Target: a PadR-like family transcriptional regulator from Archaea, possibly a single domain of it: MSQLPRELKKGLIELSILGILSRGRKYGLEIIKELDSLSNGFLKIKEGTLYPALHRMEARGLIESEWEIVESGIPRKYYKLTDEGIKKYEEGKKIWKVMVESMNNILGENDE

Starting antibody Fv, VH and VL, with residues counted straight along each chain: VH: QVQLVESGGGLVKPGGSLRLSCAASGFTFSDQYMSWVRQAPGKGLEWVGRIKTKAKGYTTDYAAPVKGRFTFSRDDSKNTLYLQMSSLKTEDTALYYCTTFIVSYTGGFSYEIYWGQGTLVTVSS VL: DIQMTQSPSSLSASVGDRVTITCRASQSIDEGLNWYQQKPGKAPKFLIYAADNLAGGVPSRFRGSGSGTDFTLTISSLQPEDFATYYCQQLFDVPFTFGQGTKVEIK

Predicted complex (target, then binder):
Amino acid sequence: MSQLPRELKKGLIELSILGILSRGRKYGLEIIKELDSLSNGFLKIKEGTLYPALHRMEARGLIESEWEIVESGIPRKYYKLTDEGIKKYEEGKKIWKVMVESMNNILGENDE
Amino acid sequence: QVQLVESGGGLVKPGGSLRLSCAASGFTFSDQYMSWVRQAPGKGLEWVGRIKTKAKGYTTDYAAPVKGRFTFSRDDSKNTLYLQMSSLKTEDTALYYCTTFIVSYTGGFSYEIYWGQGTLVTVSS
Amino acid sequence: DIQMTQSPSSLSASVGDRVTITCRASQSIDEGLNWYQQKPGKAPKFLIYAADNLAGGVPSRFRGSGSGTDFTLTISSLQPEDFATYYCQQLFDVPFTFGQGTKVEIK
């Protein structure tokens, strides 16, 4: 959260959104709530951070949106991964695993 | 062409009753939720409530100031929305609009909200 | 109930000016905000849904933005026909409350 450099936080948010959407389509506030819950508050963000990230990811073809009129009668925009978004997510997971192992070795945090 | 025409407004004393109607045309009325919005003279807009479709059990939601005094109903065979008002108060004086929304997915998503011209209810001694 | 607060209550501007109207929700409404225009003696006209989506036939000089609690309606180059009162409405949870309105007057 506030402990992370801005550059690291930005990269974590994109991969986190891919991860959340890999479980099913969500609307913006659902993404915020799940991000907070799954990270135990570490990645607690607001709509002002979320929506710019979603818009960039949609422009890059990683996600797409669809409108639904929900039970209350209002239009709500849901987001889901595209095929390219799924590929990016799987690549991102592999890179993350290597990054964690590499940084643990460099920083001397391994339990060997 | 979507058209909503309200009627039934008039002058009524406090404690009285009045029934408003909203005649709809140009869309499939039975598929659409219907709402009432009011505007006191010289004041802003105030949401009054909403009635859902037959498929949703005609369920209703009302704003707190009118709950228990106003009842929405609809007759899908006549394309007409009704507002039954009772125990009227001077603060109910307003122009009453009916509204609906229309959705299209053809050629991309579109969402339109239509308003009638309103019918005036005056509650005065 | 979700309270919607508009500011300013009124403003005066010249033709060609950029006009900004704000709407603040008492709690997050995500993107669930509509904007309406109302001219004296007329029914409201639908302008924008879901914070930033123009309704059909609305001129491109109108732009909506915002999410969460803070929302903005911008008119990029004010025209004489834009003299009106503007309302926001939250569509996140019933009751679907309106802001109190912002009157835009042409100098």
């Amino acid at each position: 959260m506030s402990q992370l450099p801005r550059e690291l936080k930005k990269g974590l948010i994109e991969l986190s959104i891919l991860g959340i959407l890999s479980r099913g389509r969500k609307y913006g506030l659902e993404i915020i709530k799940e991000l907070d819950s799954l990270s135990n508050g570490f990645l607690k963000i607001k709509e002002g951070t979320l929506y710019p990230a979603l818009h960039r990811m949609e422009a890059r073809g990683l996600i797409e949106s669809e409108w639904e009129i929900v039970e209350s009668g209002i239009p709500r925009k849901y987001y889901k991964l595209t095929d390219e978004g799924i590929k990016k997510y799987e690549e991102g997971k592999k890179i993350w695993k290597v990054m964690v192992e590499s940084m643990n070795n460099i920083l001397g945090e391994n339990d060997e | 062409q979507v058209q909503l025409v309200e009627s039934g407004g008039g002058l009524v004393k406090p404690g009285g009753s009045l029934r408003l109607s909203c005649a709809a045309s140009g869309f499939t009325f039975s598929d659409q939720y219907m709402s009432w919005v009011r505007q006191a003279p010289g004041k802003g807009l105030e949401w009054v409530g909403r009635i859902k479709t037959k498929a949703k059990g005609y369920t209703t939601d009302y704003a707190a100031p009118v709950k228990g005094r106003f009842t929405f109903s609809r007759d899908d065979s006549k394309n007409t929305l009704y507002l039954q008002m009772s125990s009227l108060k001077t603060e109910d004086t307003a122009l009453y609009y009916c509204t609906t929304f229309i959705v299209s997915y053809t050629g991309g998503f579109s969402y339109e909200i239509y308003w009638g011209q309103g019918t005036l209810v005056t509650v005065s001694s | 109930d979700i309270q919607m607060t508009q500011s300013p209550s009124s403003l005066s501007a010249s033709v060609g000016d950029r006009v900004t109207i704000t709407c603040r929700a008492s709690q997050s409404i995500d993107e669930g905000l509509n904007w309406y225009q109302q001219k004296p003696g007329k029914a409201p006209k639908f302008l924008i849904y879901a914070a930033d989506n123009l309704a059909g036939g609305v001129p491109s000089r109108f732009r909506g933005s915002g999410s969460g609690t803070d929302f903005t309606l911008t008119i990029s180059s004010l025209q004489p026909e834009d003299f009106a009162t503007y309302y926001c409405q939250q569509l996140f949870d019933v009751p679907f409350t309106f802001g109190q309105g912002t009157k835009v007057e042409i100098k």

The complexes discussed here are computed models, and the binding outcomes are predictions too, with no measured affinities behind them.

## Variant 1: VH Y33R, Y111F; VL D30K, F92M

In the starting design, VH Y33 (CDR-H1) hydrogen-bonded to the backbone of the target's E71 and lay against S72 and G73. VH Y111 (CDR-H3) packed on the target's I69 and P75. VL D30 (CDR-L1) touched L29 and hydrogen-bonded to Y51, although it sat close to the like-charged E47. VL F92 (CDR-L3) covered L29. Together, the four mutations were predicted to weaken binding severely, so the starting design stayed the reference. The model could not place this variant with confidence, which leaves no new contacts to read. Losing the tyrosine ring at VH 33 may have contributed, but nothing here separates the four changes.

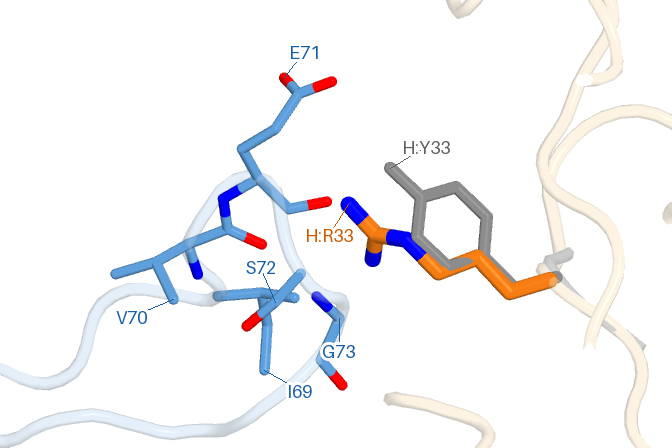
VH Y33R laid onto the earlier design's pose, near target residues E71, S72 and G73; the old side chain is gray, the new one orange and the target's residues blue. These views use one predicted model apiece and draw its polar contacts as dashes; only those that persist from model to model count as bonds in the text.

## Variant 2: VH Y33H, F109L; VL S28N, L91I

This one changed VH Y33 again, along with VH F109 (CDR-H3), which packed on the target's W67, I69 and P75. In VL, S28 (CDR-L1) hydrogen-bonded to E47 and L91 (CDR-L3) sat on I74. Predicted binding was far weaker than the reference, which was kept. Once more there was no reliable placement. Leucine is greasy like phenylalanine but has no aromatic ring to set against W67, a plausible part of the loss that the other three mutations obscure.

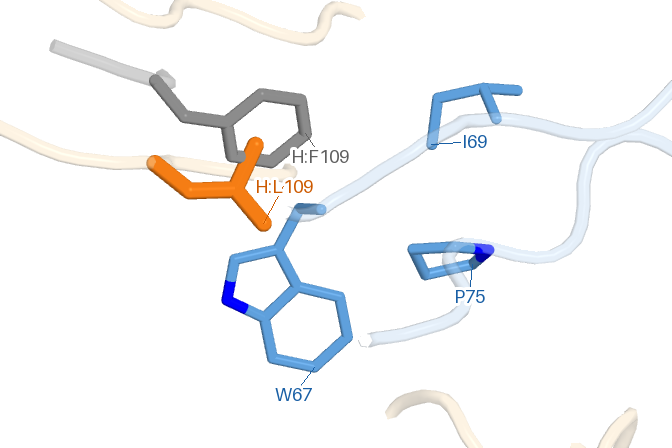
VH F109L with target residues W67, I69 and P75.

## Variant 3: VH Y111L; VL E31F, L91F, F96I

VH Y111 packed on I69 and P75, VL E31 (CDR-L1) on Y51, and VL L91 on I74. VL F96 (CDR-L3) only grazed S72 and I74. The combination came out far behind in the prediction, and the reference did not change. Here the model did show contacts. VL F31 reached Y51, W67 and K77, VL F91 moved to P75, and VL F92 picked up Y27 and R76. On the VH side, L111 made no steady contact, K52 lost its salt bridge with E71, and F101 lost I69. The new VL contacts probably did not make up for a weakened VH side.

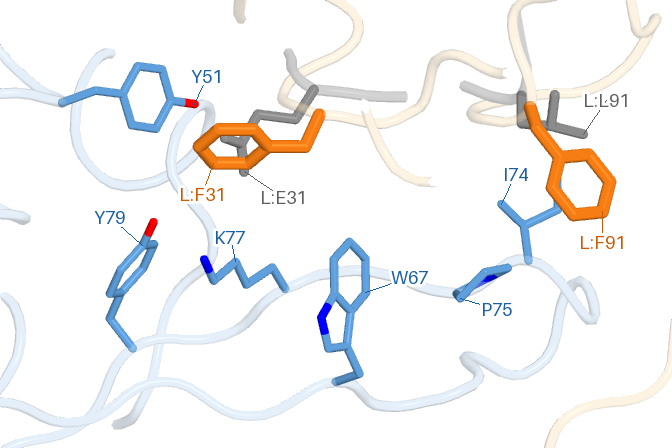
VL E31F and L91F with target residues Y51, W67, I74, P75 and K77.

## Variant 4: VL S28A

A single mutation in CDR-L1 replaced the serine that hydrogen-bonded to the target's E47. It was expected to hurt, by a plain margin, and the reference stood. A28 made no steady contact with the target. Because nothing else was changed, the effect belongs to this position: alanine has no hydroxyl, so the hydrogen bond to E47 could not form.

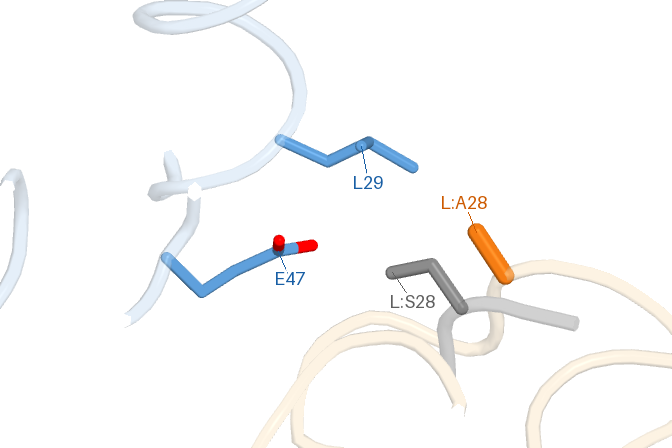
VL S28A with target residues L29 and E47.

## Variant 5: VL E31Q

Another single mutation in CDR-L1, this time at the glutamate packed on the target's Y51. Predicted binding was stronger, and this variant became the reference. Q31 still packed on Y51, so the contact list does not explain the gain. One inference is that the negative charge was doing no useful work beside that aromatic ring, and a neutral side chain of similar size suited the spot better.

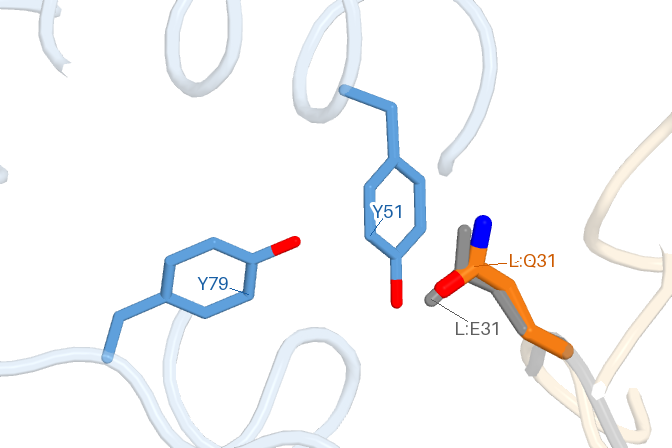
VL E31Q with target residues Y51 and Y79.

## Variant 6: VH R50P; VL S28T, G32E, F92L

VH R50 (CDR-H2) hydrogen-bonded to the backbone of the target's S72. VL S28 did the same kind of job with the side chain of E47, VL F92 packed on L29, and VL G32 (CDR-L1) had no steady contact. As a set, the mutations were expected to help, and the variant was carried forward as the new reference. P50 lost its contact, while T28 kept the bond to E47 and L92 stayed on L29. The clearest addition was a salt bridge from VL E32 to the target's R76, an acid meeting a base. That may account for some of the gain, though the four were never tested apart.

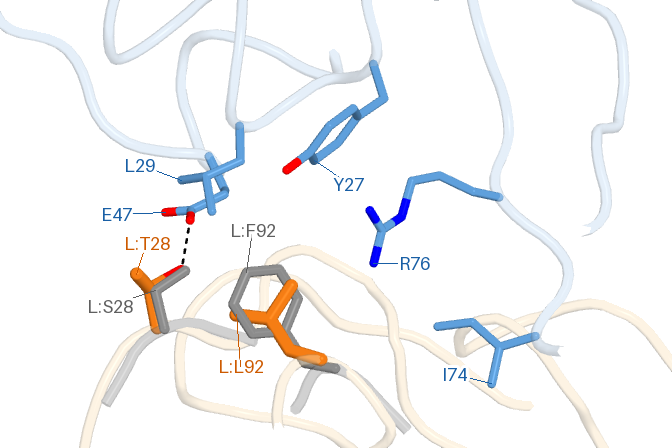
VL F92L and S28T with target residues L29, E47, I74 and R76.

## Variant 7: VH Y105V; VL D30L, Q31F, L91Q

VH Y105 (CDR-H3) only brushed W67 and I69. VL D30 hydrogen-bonded to Y51 and to the backbone of L29, VL Q31 packed on Y51, and VL L91 on I74. This combination was predicted to bind far more weakly, so it was dropped. V105 now packed on I69, but VH F101, F109 and Y111 all lost that same residue. VL F31 held Y51 and Q91 held I74, whereas L30 kept only greasy contacts, with Y27 and L29. Leucine cannot make the aspartate's hydrogen bonds, one likely cost among several.

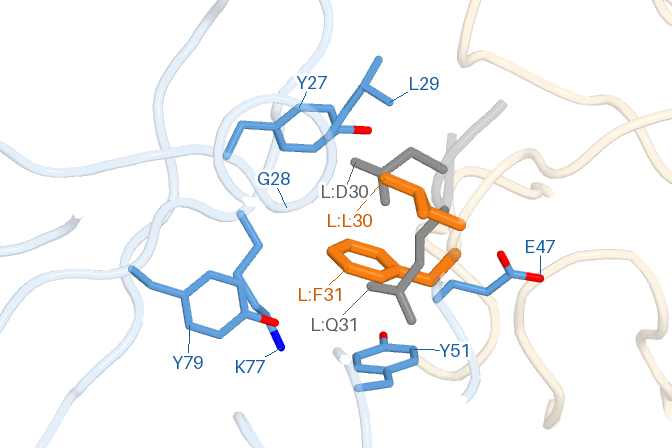
VL D30L and Q31F with target residues Y27, L29, E47 and Y51.

## Variant 8: VL Q31I, L91Y

Both mutations were in VL: Q31 packed on the target's Y51 and L91 on I74. The pair came out ahead in the prediction and became the reference. I31 stayed on Y51, and Y91 covered P75 as well as I74. The larger aromatic side chain at 91 offers more surface to that greasy patch, a reasonable but unproven explanation, since the two mutations arrived together.

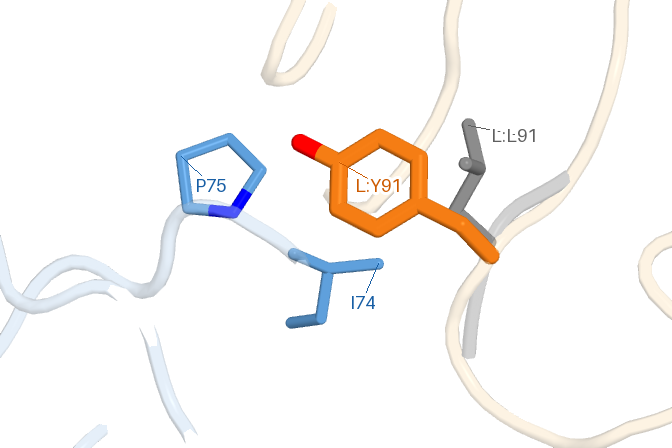
VL L91Y with target residues I74 and P75.

## Variant 9: VH Y105R, Y111R; VL T28Q, E32T

VH Y105 grazed W67, E68 and I69. VH Y111 packed on I69 and P75 and, in this reference, also hydrogen-bonded to the backbone of G73. VL T28 bonded to E47, and VL E32 held its salt bridge with R76. Predicted binding was far weaker, and the reference stayed put. The model gave no trustworthy placement. Threonine at VL 32 has no charge to pair with R76, which may have been one of several losses.

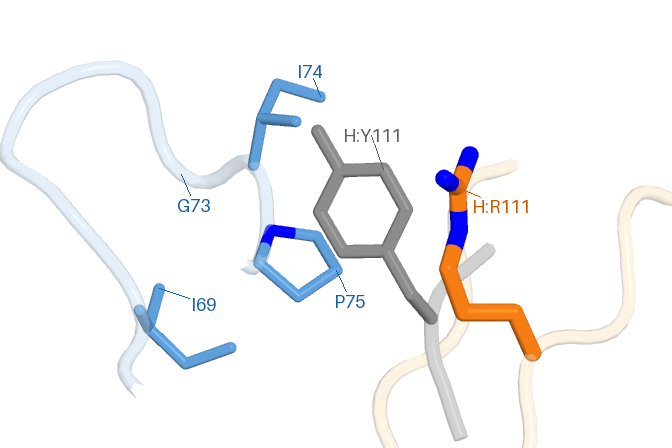
VH Y111R with target residues I69, G73, I74 and P75.

## Variant 10: VH K52D, Y105L

VH K52 (CDR-H2) formed a salt bridge with the target's E71 and a hydrogen bond to its backbone, while VH Y105 made only slight contact. The double mutant was expected to hurt badly and was not kept. D52 merely skimmed S72, L105 touched nothing steadily, and the neighboring VH K56 lost its own salt bridge with E71. An acid facing an acid should repel, so K52D is the likelier culprit, though it was not tested alone.

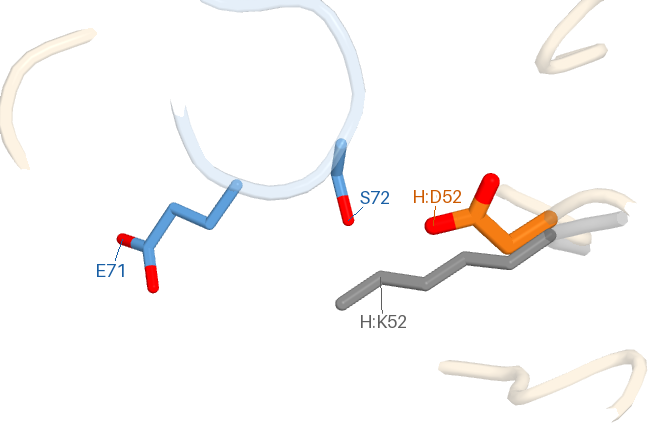
VH K52D with target residues E71 and S72.

## Variant 11: VH F101R; VL A50R

VH F101 (CDR-H3) packed on I69 and G73, and VL A50 (CDR-L2) on W67. Swapping both for arginine was predicted to weaken binding by a large margin, leaving the reference in place. No confident model came out of it. Both sites contact greasy target residues, where a bulky charged side chain is probably a poor fit.

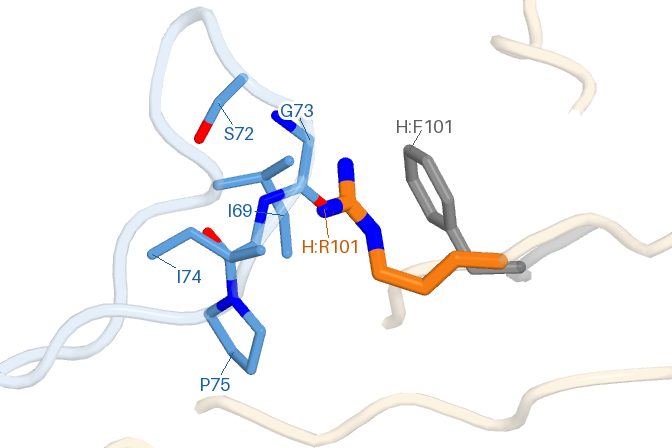
VH F101R laid onto the earlier design's pose, with target residues I69, G73, I74 and P75.

## Variant 12: VH Y33I, Y111R

Two VH tyrosines were replaced: Y33, bonded to the E71 backbone and resting on S72 and G73, and Y111, packed on I69 and P75 and bonded to the G73 backbone. The variant fell far behind in the prediction, and the reference was retained. Its placement was again unreliable. Isoleucine cannot replace the hydrogen bond made by Y33, but the share due to each mutation is unknown.

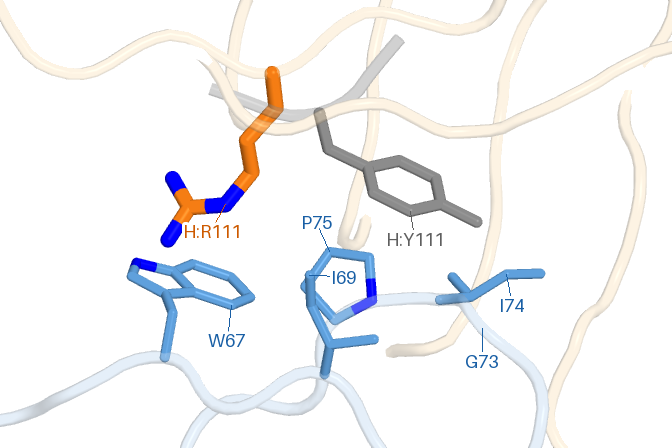
VH Y111R with target residues W67, I69, G73 and P75.

## Variant 13: VH Y105V; VL T28I, D30Y, I31V

Three neighbors in CDR-L1 changed at once. T28 bonded to E47, D30 touched G28, L29 and Y51 with hydrogen bonds to Y51 and the L29 backbone, and I31 packed on Y51. VH Y105 was only a marginal contact. Binding was predicted to be much weaker, and the reference held. With no dependable pose, the contacts explain little. T28I does remove the hydroxyl that served E47, a possible contributor.

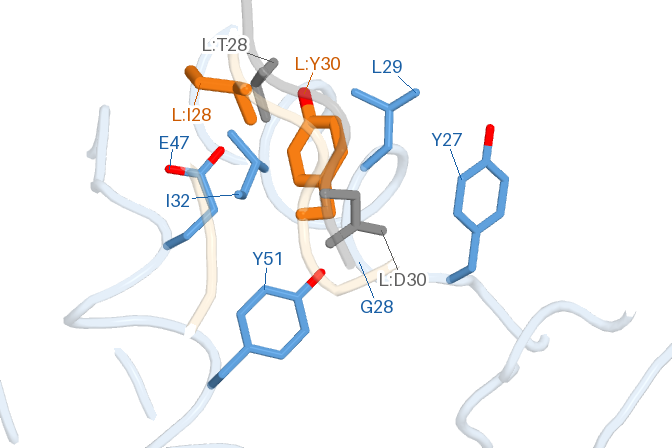
VL D30Y and T28I with target residues G28, L29, E47 and Y51.

## Variant 14: VH Y105K; VL D30V

VH Y105 made slight contact with W67, E68 and I69, and VL D30 had the bonds just described. The pair was expected to hurt substantially, so the reference was unchanged. K105 found no steady contact. V30 packed on Y27 and Y51 but could not hydrogen-bond through its side chain, and VL L92 lost L29. New hydrogen bonds from VL E32 to Y27 and from VL S67 to the E47 backbone apparently did not compensate.

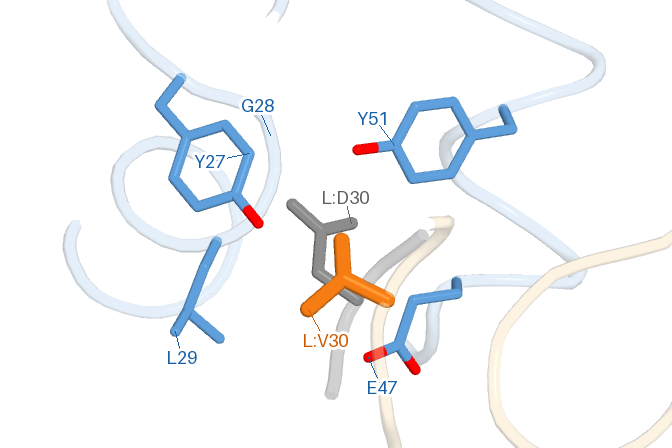
VL D30V with target residues Y27, L29, E47 and Y51.

## Variant 15: VH Y33D, Y111F; VL I31L, Y49L

VH Y33 and Y111 had the roles described above, VL I31 packed on Y51, and the framework residue VL Y49 on W67 and P75. Predicted binding was far weaker, and the variant was set aside. VL L31 and L49 kept their predecessors' contacts. The damage showed in VH: D33 scarcely met E71, S72 and G73, F111 had no steady contact, and K56 lost E71. An aspartate near E71 puts like charges together, a probable part of the problem.

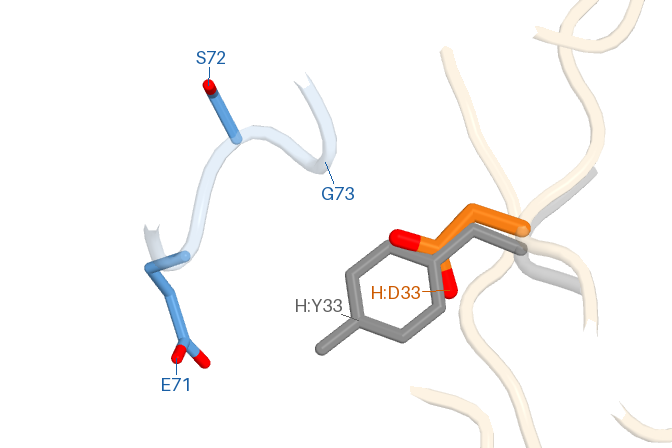
VH Y33D with target residues E71, S72 and G73.

## Variant 16: VH F101S, Y111L; VL T28R, D30Y

VH F101 packed on I69 and G73, and Y111 on I69 and P75. VL T28 and D30 bonded to E47 and Y51 respectively. The four mutations together were predicted to be far worse for binding, and the reference survived. The model was not confident of any pose. Serine is too small and polar to replace phenylalanine's greasy surface against I69, but that is only one candidate cause.

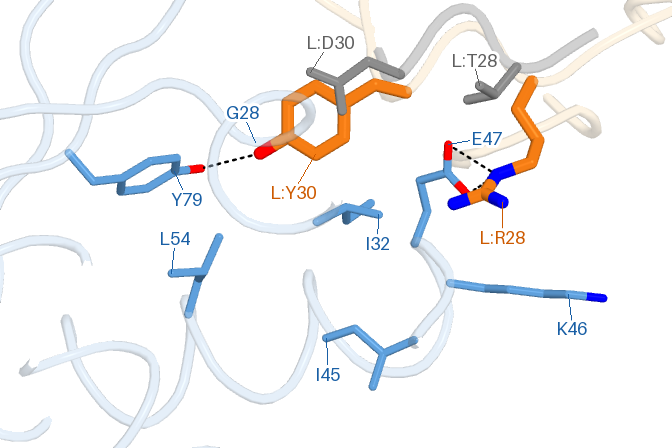
VL D30Y and T28R with target residues G28, I45, K46 and E47.

## Variant 17: VL Y91V

This single mutation was at the CDR-L3 tyrosine packed on I74 and P75. Predicted binding was about the same, so the reference kept its tyrosine. V91 still packed on I74 but lost P75, and VL D30 lost G28. The smaller side chain reaches less of the patch, yet the contact with P75 seems to have been worth little here.

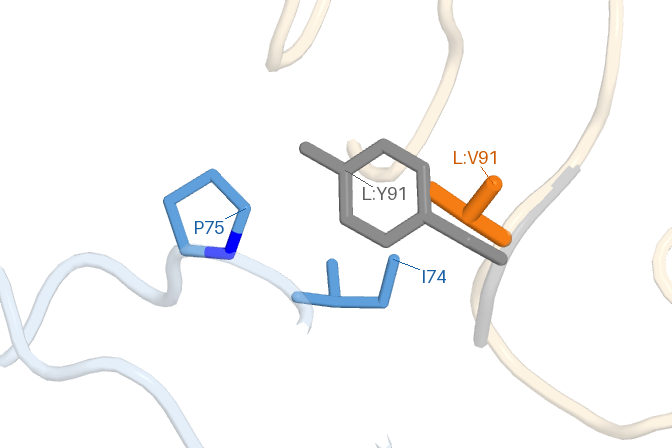
VL Y91V with target residues I74 and P75.

## The overall best

The best design was Variant 8, which carried VH R50P and VL S28T, E31I, G32E, L91Y and F92L relative to the start. Its predicted binding was far stronger than the starting design's.

Final Fv, VH and VL: VH: QVQLVESGGGLVKPGGSLRLSCAASGFTFSDQYMSWVRQAPGKGLEWVGPIKTKAKGYTTDYAAPVKGRFTFSRDDSKNTLYLQMSSLKTEDTALYYCTTFIVSYTGGFSYEIYWGQGTLVTVSS VL: DIQMTQSPSSLSASVGDRVTITCRASQTIDIELNWYQQKPGKAPKFLIYAADNLAGGVPSRFRGSGSGTDFTLTISSLQPEDFATYYCQQYLDVPFTFGQGTKVEIK

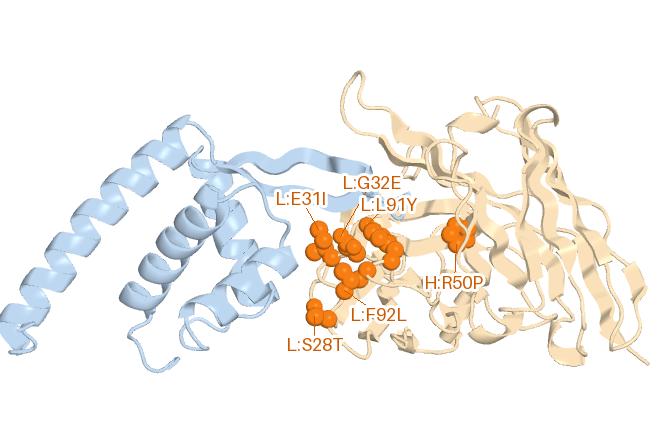
The whole final complex, with the target in pale blue, the binder in pale orange and the side chains that differ from the start as orange spheres.

## What this target wants from a binder

The predictions favor matching charge at two places: lysines at VH 52 and 56 facing the target's E71, and an acid at VL 32 facing R76. Avoid an acid at VH 52 or 33, though both were tried only alongside other mutations.

Between them lies a greasy surface of W67, I69, I74 and P75. The best design met it with aromatics at VH 101, 109 and 111. Every replacement there lost, always in combination, so keeping them is the cautious choice. VH Y33 deserves the same care, since four different substitutes all sat in losing variants.

In VL, position 28 needs a hydroxyl for E47; the alanine test supports this directly. D30 is best left alone, despite its closeness to E47, because every variant that changed it did far worse. Position 31 favors an uncharged side chain against Y51: glutamine helped on its own, and isoleucine helped alongside L91Y. Position 91 is more forgiving, with tyrosine and valine predicted about equal.